Substitutions in a minibinder against a bacterial methyltransferase

We start with a helical minibinder of 85 residues, which lays its fourth helix across the target, a bacterial methylated-DNA--protein-cysteine methyltransferase. Every structure and binding effect here is computed, and none has been measured in a laboratory.

The target sequence is: MKKRFSYQTKIGNIYITEDKSSIVGINFKKPLTPAEEVETLLMREAFTQIEEYLAGRRKEFRLPLKPKGTYFQEKVWEELQKIPYGHTVSYKEIAQAIGQPKAMRAVGQANNKNNIAICIPCHRVISADGKLSGYAGGVKVKQFLLDLEREVIKKEGIKNAI

The starting binder is: QLQEYIEEREAEVSRRFSPKALERFKRRVARVLERAANGEEGGEEEDEKEDEKEVGEDGEDYLDVAAEYIADLKMRIQAARAAAQ

Here is the predicted structure of the unmutated complex.
């Protein structure tokens, strides 16, 4: 049986799902899949790291993530994890990286189906024109995460120059 | 088990979208298989232009669903070819 617990953050409630000692979901809406409502040590660690990230103190996550999807979805999510903190890439760049350079719509679909939000940084993929369209329900959070990362990098650049 | 994968995706399209969308999806699958058999790549832009937007009962756009299913099918074809070597 999967295990799930919810936490409040400054960007809303998150639901962390664990299966066999791996994180398989971090969602902003309660998933419909069945799970035992119990908090685990792994979930508390994940929440701690997410809170550190949201406070601007963490740039990388150290968690056992196990996203499950189709061959294509998992390749996309693997490439998302390579995008550095504070950087963005286009859907075309991801499509090129996975060997299907024309599959931008499919990449967008897979990106939107990321079940481990924040830790797999789907917020770092944007259209070439900079628009966040097509992310109903997630656009405000996506913009917040992008702004957070940009401000942390900006403040570190100013601090290091002094 | 590529054929079984295709049948499962066609059943999913049939459940979620109109019979016309299913027929279009089947034509896209056939083109992918034919191009793969001929050693050809590409054709996504032309195939996508022939599709029509249709939002299913679950709120998902047929164009997005079909694009993802086709991209995954291509990846499975590549995996099957690699395993045959």
């Amino acid at each position: 049986m999967k295990k799930r617990f919810s936490y409040q953050t400054k960007i809303g409630n998150i639901y962390i799902t664990e299966d066999k000692s791996s994180i398989v979901g971090i969602n902003f809406k309660k998933p419909l899949t069945p799970a035992e409502e119990v908090e685990t040590l792994l979930m508390r660690e994940a929440f701690t790291q997410i809170e550190e990230y949201l406070a601007g103190r963490r740039k990388e996550f150290r968690l056992p993530l196990k996203p499950k999807g189709t061959y294509f979805q998992e390749k996309v999510w693997e490439e998302l994890q390579k995008i550095p903190y504070g950087h963005t890439v286009s859907y075309k760049e991801i499509a090129q990286a996975i060997g299907q350079p024309k599959a931008m719509r499919a990449v967008g679909q897979a990106n939107n189906k990321n079940n481990i939000a924040i830790c797999i940084p789907c917020h770092r993929v944007i259209s070439a024109d900079g628009k966040l369209s097509g992310y109903a329900g997630g656009v405000k959070v996506k913009q917040f995460l992008l702004d957070l990362e940009r401000e942390v990098i900006k403040k570190e650049g100013i601090k290091n120059a002094i | 088990q590529l054929q079984e994968y295709i049948e499962e995706r066609e059943a999913e399209v049939s459940r979620r979208f109109s019979p016309k969308a299913l027929e279009r999806f089947k034509r896209r699958v056939a083109r992918v298989l034919e191009r793969a058999a001929n050693g050809e790549e590409g054709g996504e832009e032309e195939d996508e232009k022939e599709d029509e937007k249709e939002v299913g009962e679950d709120g998902e756009d047929y164009l997005d669903v079909a694009a993802e299913y086709i991209a995954d099918l291509k990846m499975r074809i590549q995996a099957a070819r690699a395993a045959a070597q």

Along helix 4, the binder's Glu60, Leu63, Asp64, Ala67 and Glu68 meet a largely polar, basic stretch of the target around Arg105, Gln109 and Lys113. Farther along, binder residues Ala71, Asp72, Met75 and Arg76 lie against an aromatic patch formed by the target's Tyr71 and Phe72. From helix 3, Glu44 and Glu45 reach the target's Lys102. Each round alters the best binder so far, which we call the incumbent.

We begin with alanine 71 to tyrosine, and predicted affinity is sharply down. The alanine rests against the target's Phe72, with a backbone hydrogen bond to Gln100. With tyrosine, the binder cannot be reliably placed at all, which suggests there is little room for a ring here. We keep the starting design.

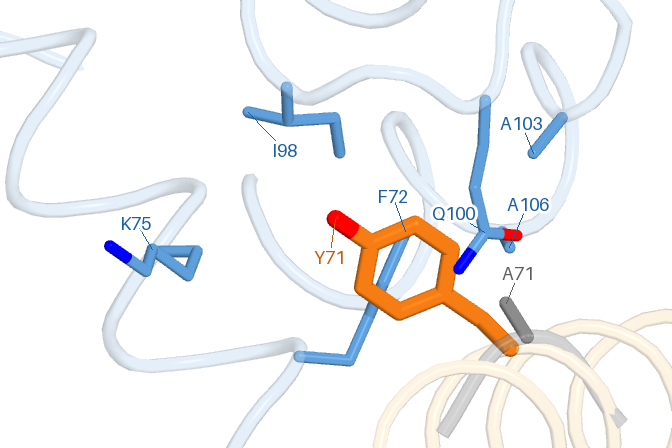
Alanine 71 (gray) to tyrosine (orange), with the variant laid onto the earlier pose near target Phe72, Lys75 and Gln100 (blue). Dashes in these pictures mark polar contacts in a single prediction; the text goes by what most predictions agree on, which may be fewer bonds.

With glutamine 3 to glutamate and glutamate 68 to methionine, the binder is predicted to hold the target far less firmly. Position 3 has no lasting contact either way. Met68 still touches the target's Gln73 and Gln109, but gives up glutamate's hydrogen bond to Gln73 and salt bridge to Lys113. Those losses are the likelier cause, though this round cannot separate the substitutions. Both are dropped.

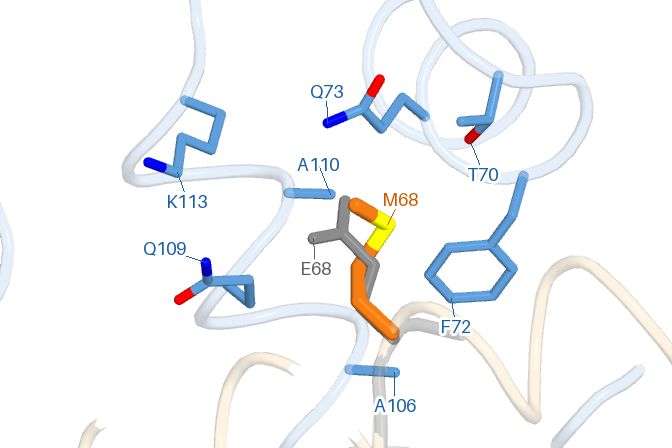
Glutamate 68 to methionine, among target residues including Gln73, Gln109 and Lys113.

Arginine 76 to valine is roughly neutral for predicted binding. The arginine leans on the target's Tyr71, while the shorter valine makes no consistent contact, so that touch seems to contribute little. The incumbent keeps its arginine.

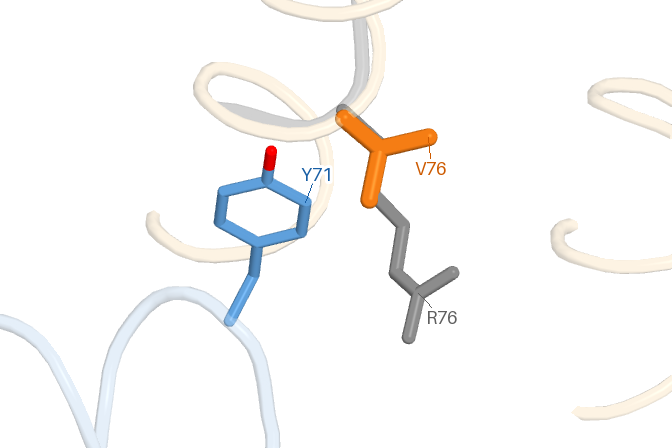
Arginine 76 to valine, beside target Tyr71.

Next comes alanine 71 to serine, and computed affinity is down. Serine preserves alanine's contacts and adds a hydrogen bond to the target's Gln100, while the binder's Glu60 loses its salt bridge to target Lys113. Perhaps the new bond does not repay the cost of stripping water from a hydroxyl. Alanine stays.

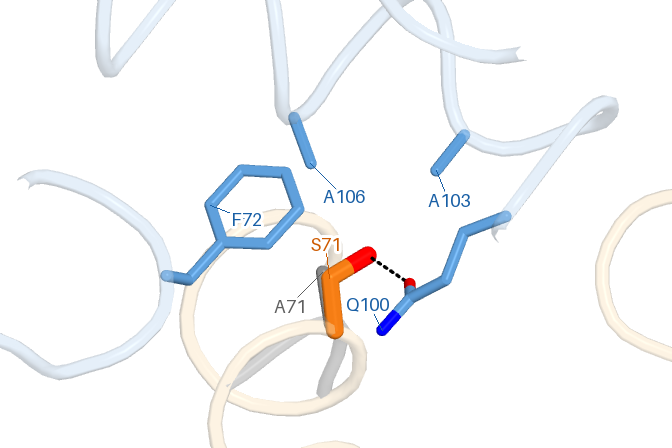
Alanine 71 to serine, near target Phe72, Gln100, Ala103 and Ala106.

With aspartate 61 to tryptophan, the modelled hold on the target is much weaker. The aspartate only grazes the target's Arg105, and tryptophan finds no regular partner. Elsewhere, binder Glu48 and Glu60 gain salt bridges to Arg105 and Asp64 gains a hydrogen bond to target Gln109, but Glu60 leaves target Lys113 and Glu68 no longer nestles against target Gln73. Removing an acid near a basic surface may hurt, although these mixed changes do not explain so large a drop. We discard it.

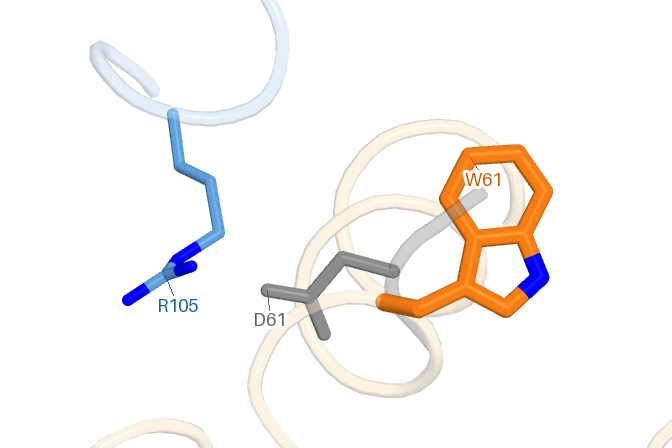
Aspartate 61 to tryptophan, with target Arg105.

Alanine 67 to arginine is strongly unfavorable for predicted binding. Alanine's methyl group fits against the target's Arg105 and Ala106, whereas the arginine variant has no dependable placement. A long, positive side chain would plausibly both crowd this spot and repel Arg105. The incumbent stands.

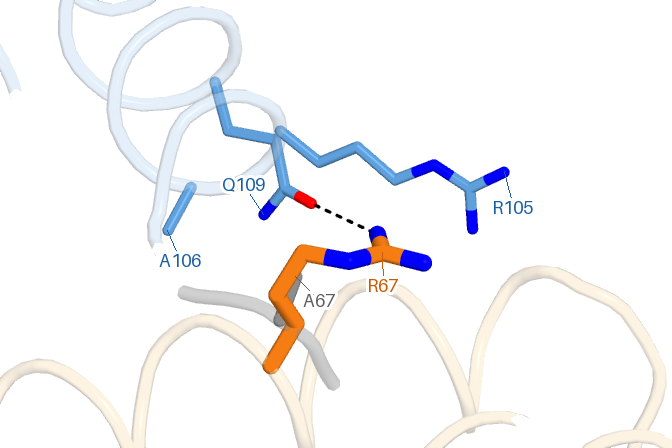
Alanine 67 to arginine, beside target Arg105, Ala106 and Gln109.

Now take valine 65 to glutamine: predicted affinity is up. Valine merely brushes the target's Gln109, but the longer, polar glutamine hydrogen bonds to Lys113. The binder's Glu60 loses its bridge to that lysine, while Glu48 and Glu52 on helix 3 gain salt bridges to target Arg105, so the benefit may extend beyond the substituted site. This becomes the incumbent.

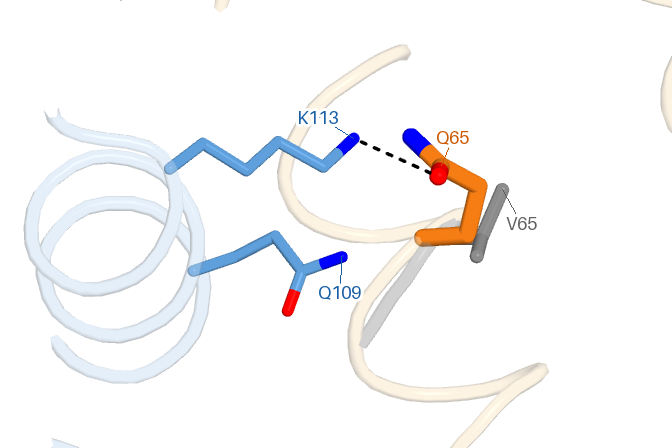
Valine 65 to glutamine, with target Gln109 and Lys113.

With alanine 71 to tyrosine on this new background, the binder is expected to hold on far less firmly. Alanine's fit against the target's Phe72 and Gln100 again gives way to a complex too uncertain to interpret. Gln65 does not rescue it, and we retain alanine.

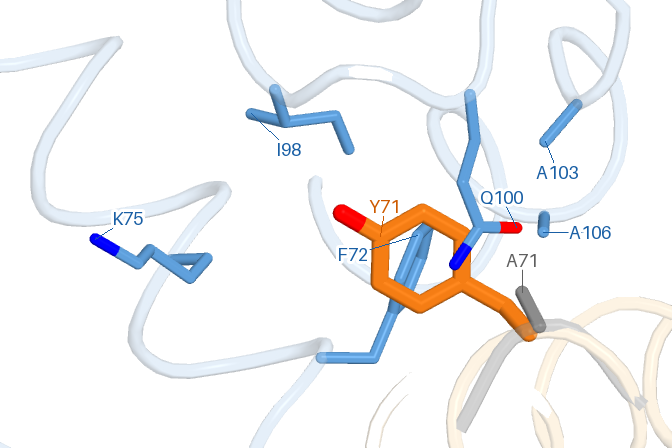
Alanine 71 to tyrosine, with the variant overlaid on the earlier pose near target Phe72, Lys75 and Gln100.

Leucine 63 to glutamine, together with glutamate 68 to threonine, is highly unfavorable for computed binding. In the incumbent, Leu63 lies along the target's Arg105, and Glu68 engages Gln73, Gln109 and Lys113. The variant settles into no trustworthy arrangement. Threonine lacks glutamate's reach and charge, and glutamine is more polar than leucine, so either could be responsible. Neither is kept.

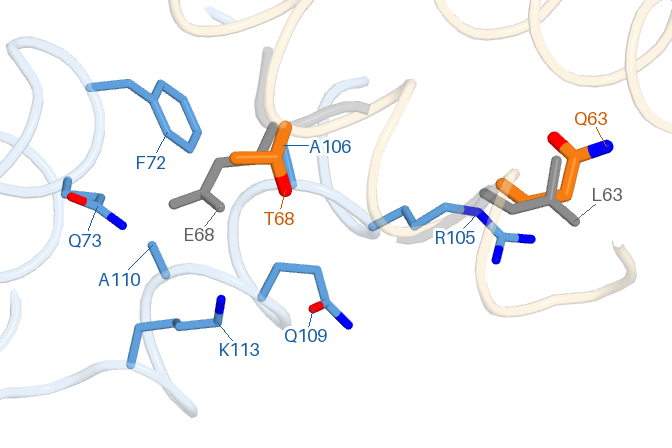
Glutamate 68 to threonine and leucine 63 to glutamine, near target Gln73, Arg105, Gln109 and Lys113.

The next round pairs glutamine 65 to aspartate with arginine 76 to valine, and predicted affinity rises. Asp65 turns the hydrogen bond with the target's Lys113 into a salt bridge and adds a hydrogen bond to Gln109. Val76 here touches target Tyr71, as arginine did, while binder Met75 loses contact with target Ile98. Since valine alone was about neutral earlier, aspartate is the likelier contributor, but it is not tested separately. Both enter the incumbent.

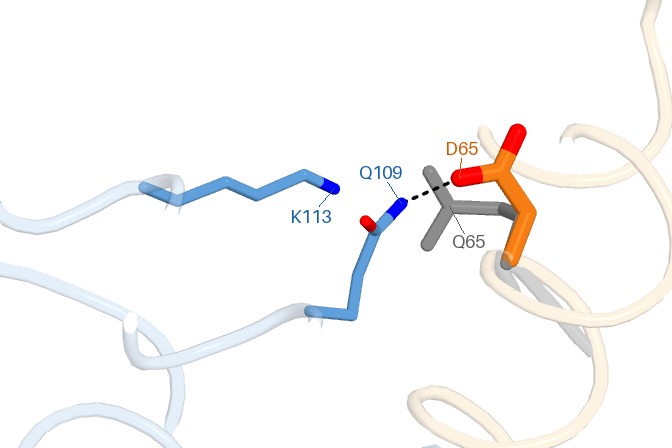
Glutamine 65 to aspartate, with target Gln109 and Lys113.

With alanine 71 to tyrosine in this incumbent, the predicted grip is far weaker. This time the ring finds a place against the target's Tyr71, Phe72, Lys75 and Gln100, but the binder shifts and the backbone hydrogen bond to Gln100 disappears. Salt bridges to target Lys102 and Arg105 change partners, and the binder's Arg16 comes near the similarly charged Arg105. Making room for the ring apparently disturbs the wider interface, so alanine remains.

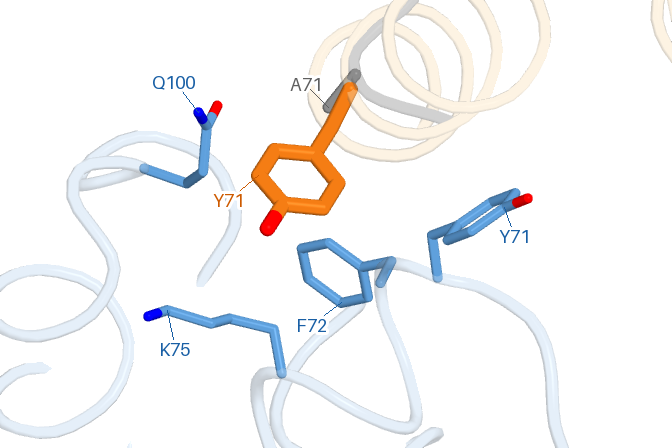
Alanine 71 to tyrosine, with the old binder laid onto the new pose beside target Tyr71, Phe72, Lys75 and Gln100.

Glutamate 68 to methionine, combined with arginine 81 to glutamine, is very unfavorable for modelled binding. Position 81 has no persistent contact before or after. Methionine touches the target's Ala106 and Ala110 as well as Gln73 and Gln109, yet the hydrogen bond to Gln73 goes, and target Lys113 loses its bridges to binder positions 68 and 65. Extra nonpolar contact seems a poor trade for those interactions, though the pairing leaves the cause unproven. We keep neither.

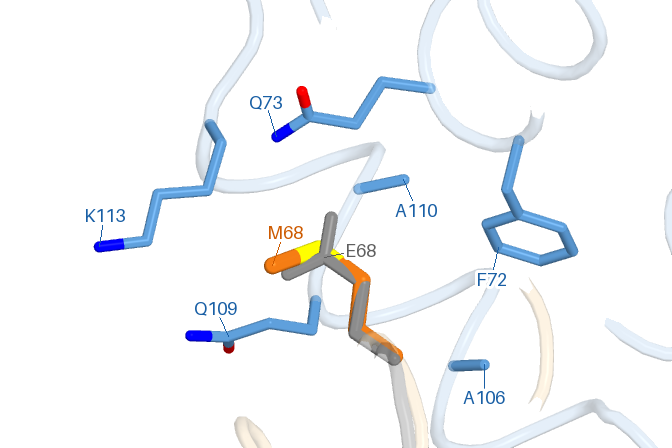
Glutamate 68 to methionine, near target Gln73, Ala106, Gln109, Ala110 and Lys113.

Over on helix 3, we have glutamate 45 to tyrosine, and computed affinity goes up. Tyrosine gives up the salt bridge to the target's Lys102 but still lies against it, and the binder's neighboring Glu46 takes over the bridge. The lysine may thus get both a ring along its hydrocarbon stem and an acid at its charged tip. Tyr45 is carried forward.

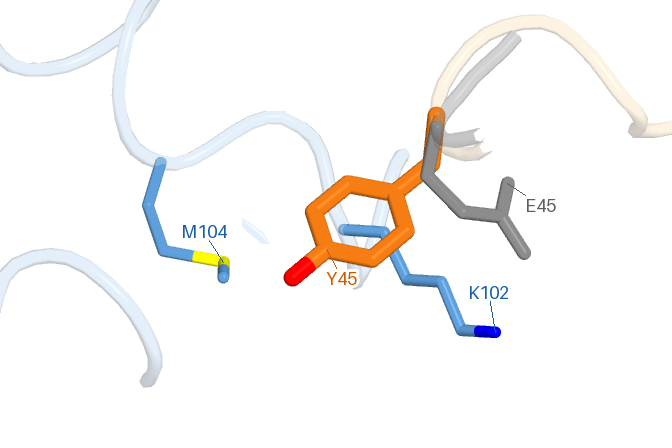
Glutamate 45 to tyrosine, with target Lys102 and Met104.

With glutamate 52 to tyrosine, the binder is predicted to hold the target much less tightly. Glu52 forms a salt bridge with the target's Arg105, whereas the tyrosine finds nothing stable to touch, and binder Glu46 also loses its bridge to target Lys102. Here the ring seems to sacrifice charge pairing for nothing in return, and Glu52 stays.

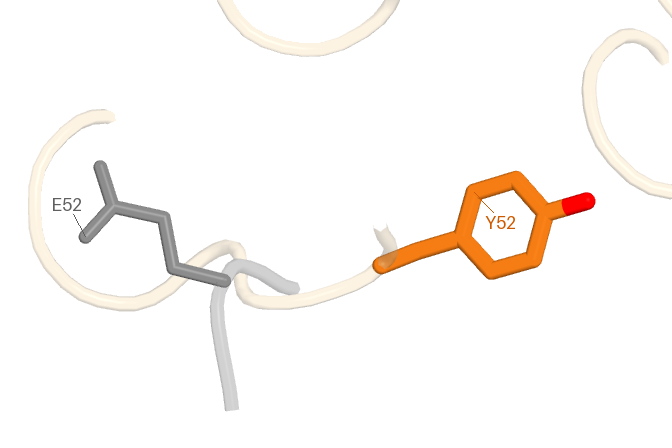
Glutamate 52 to tyrosine, with the old binder laid onto the new pose and no target residue near enough to draw.

Tyrosine 45 to glutamate, along with lysine 74 to asparagine, is strongly unfavorable for predicted binding. Glu45 takes the bridge to the target's Lys102 back from Glu46, and the shorter Asn74 hardly reaches target Gln100, where lysine had rested. On helix 1, the binder's Tyr5 and Arg9 also lose touch with target Tyr71 and Thr70, respectively. Undoing the earlier gain at position 45 probably contributes, but we cannot isolate the share of position 74. Both are set aside.

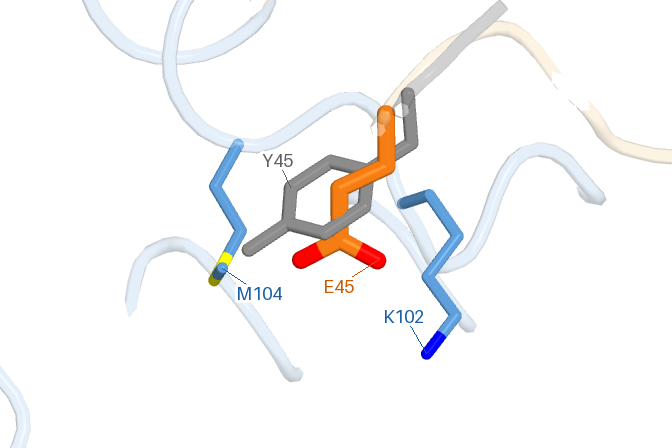
Tyrosine 45 to glutamate, with target Lys102 and Met104.

The best design overall therefore differs from the start by glutamate 45 to tyrosine, valine 65 to aspartate and arginine 76 to valine. It is predicted to bind far better than the starting design, and its interface is modelled with confidence.

Its sequence is: QLQEYIEEREAEVSRRFSPKALERFKRRVARVLERAANGEEGGEYEDEKEDEKEVGEDGEDYLDDAAEYIADLKMVIQAARAAAQ

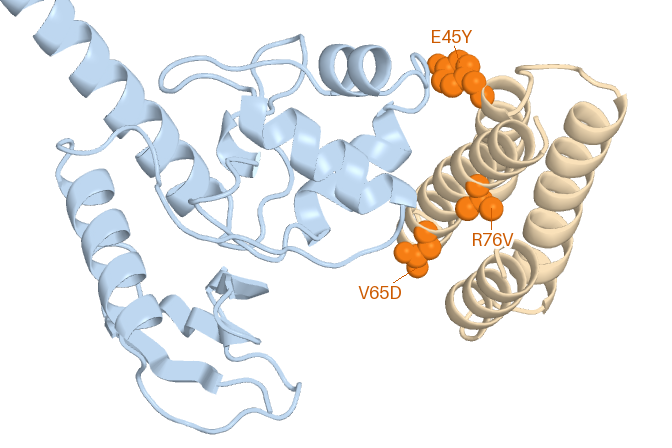
The whole final complex, with the target pale blue, the binder pale orange and the side chains that differ from the start as orange spheres.

So what does this target want from a binder? The predictions favor acids facing its basic residues: Glu46 at the target's Lys102, Glu68 at its Lys113, and Glu48, Glu52, Glu60 and Asp64 around its Arg105. At binder position 65 they favor a polar or acidic side chain within reach of target Gln109 and Lys113, though Asp65 retains only its hydrogen bond to Gln109 in the final complex. Tyrosine suits position 45, where it has a lysine to rest against and an acid next door.

The predictions also favor keeping small alanines at binder positions 67 and 71, where helix 4 appears to sit close against the target. Binder Asp72 and Met75 cover the aromatic patch but are untested, Leu63 and Lys74 are changed only in paired rounds, and position 76 accepts either arginine or valine. What the predictions disfavor is arginine at 67, a ring or even a small hydroxyl at 71, aromatics in place of the acids at 52 and 61, and, on the evidence of paired substitutions, giving up Glu68.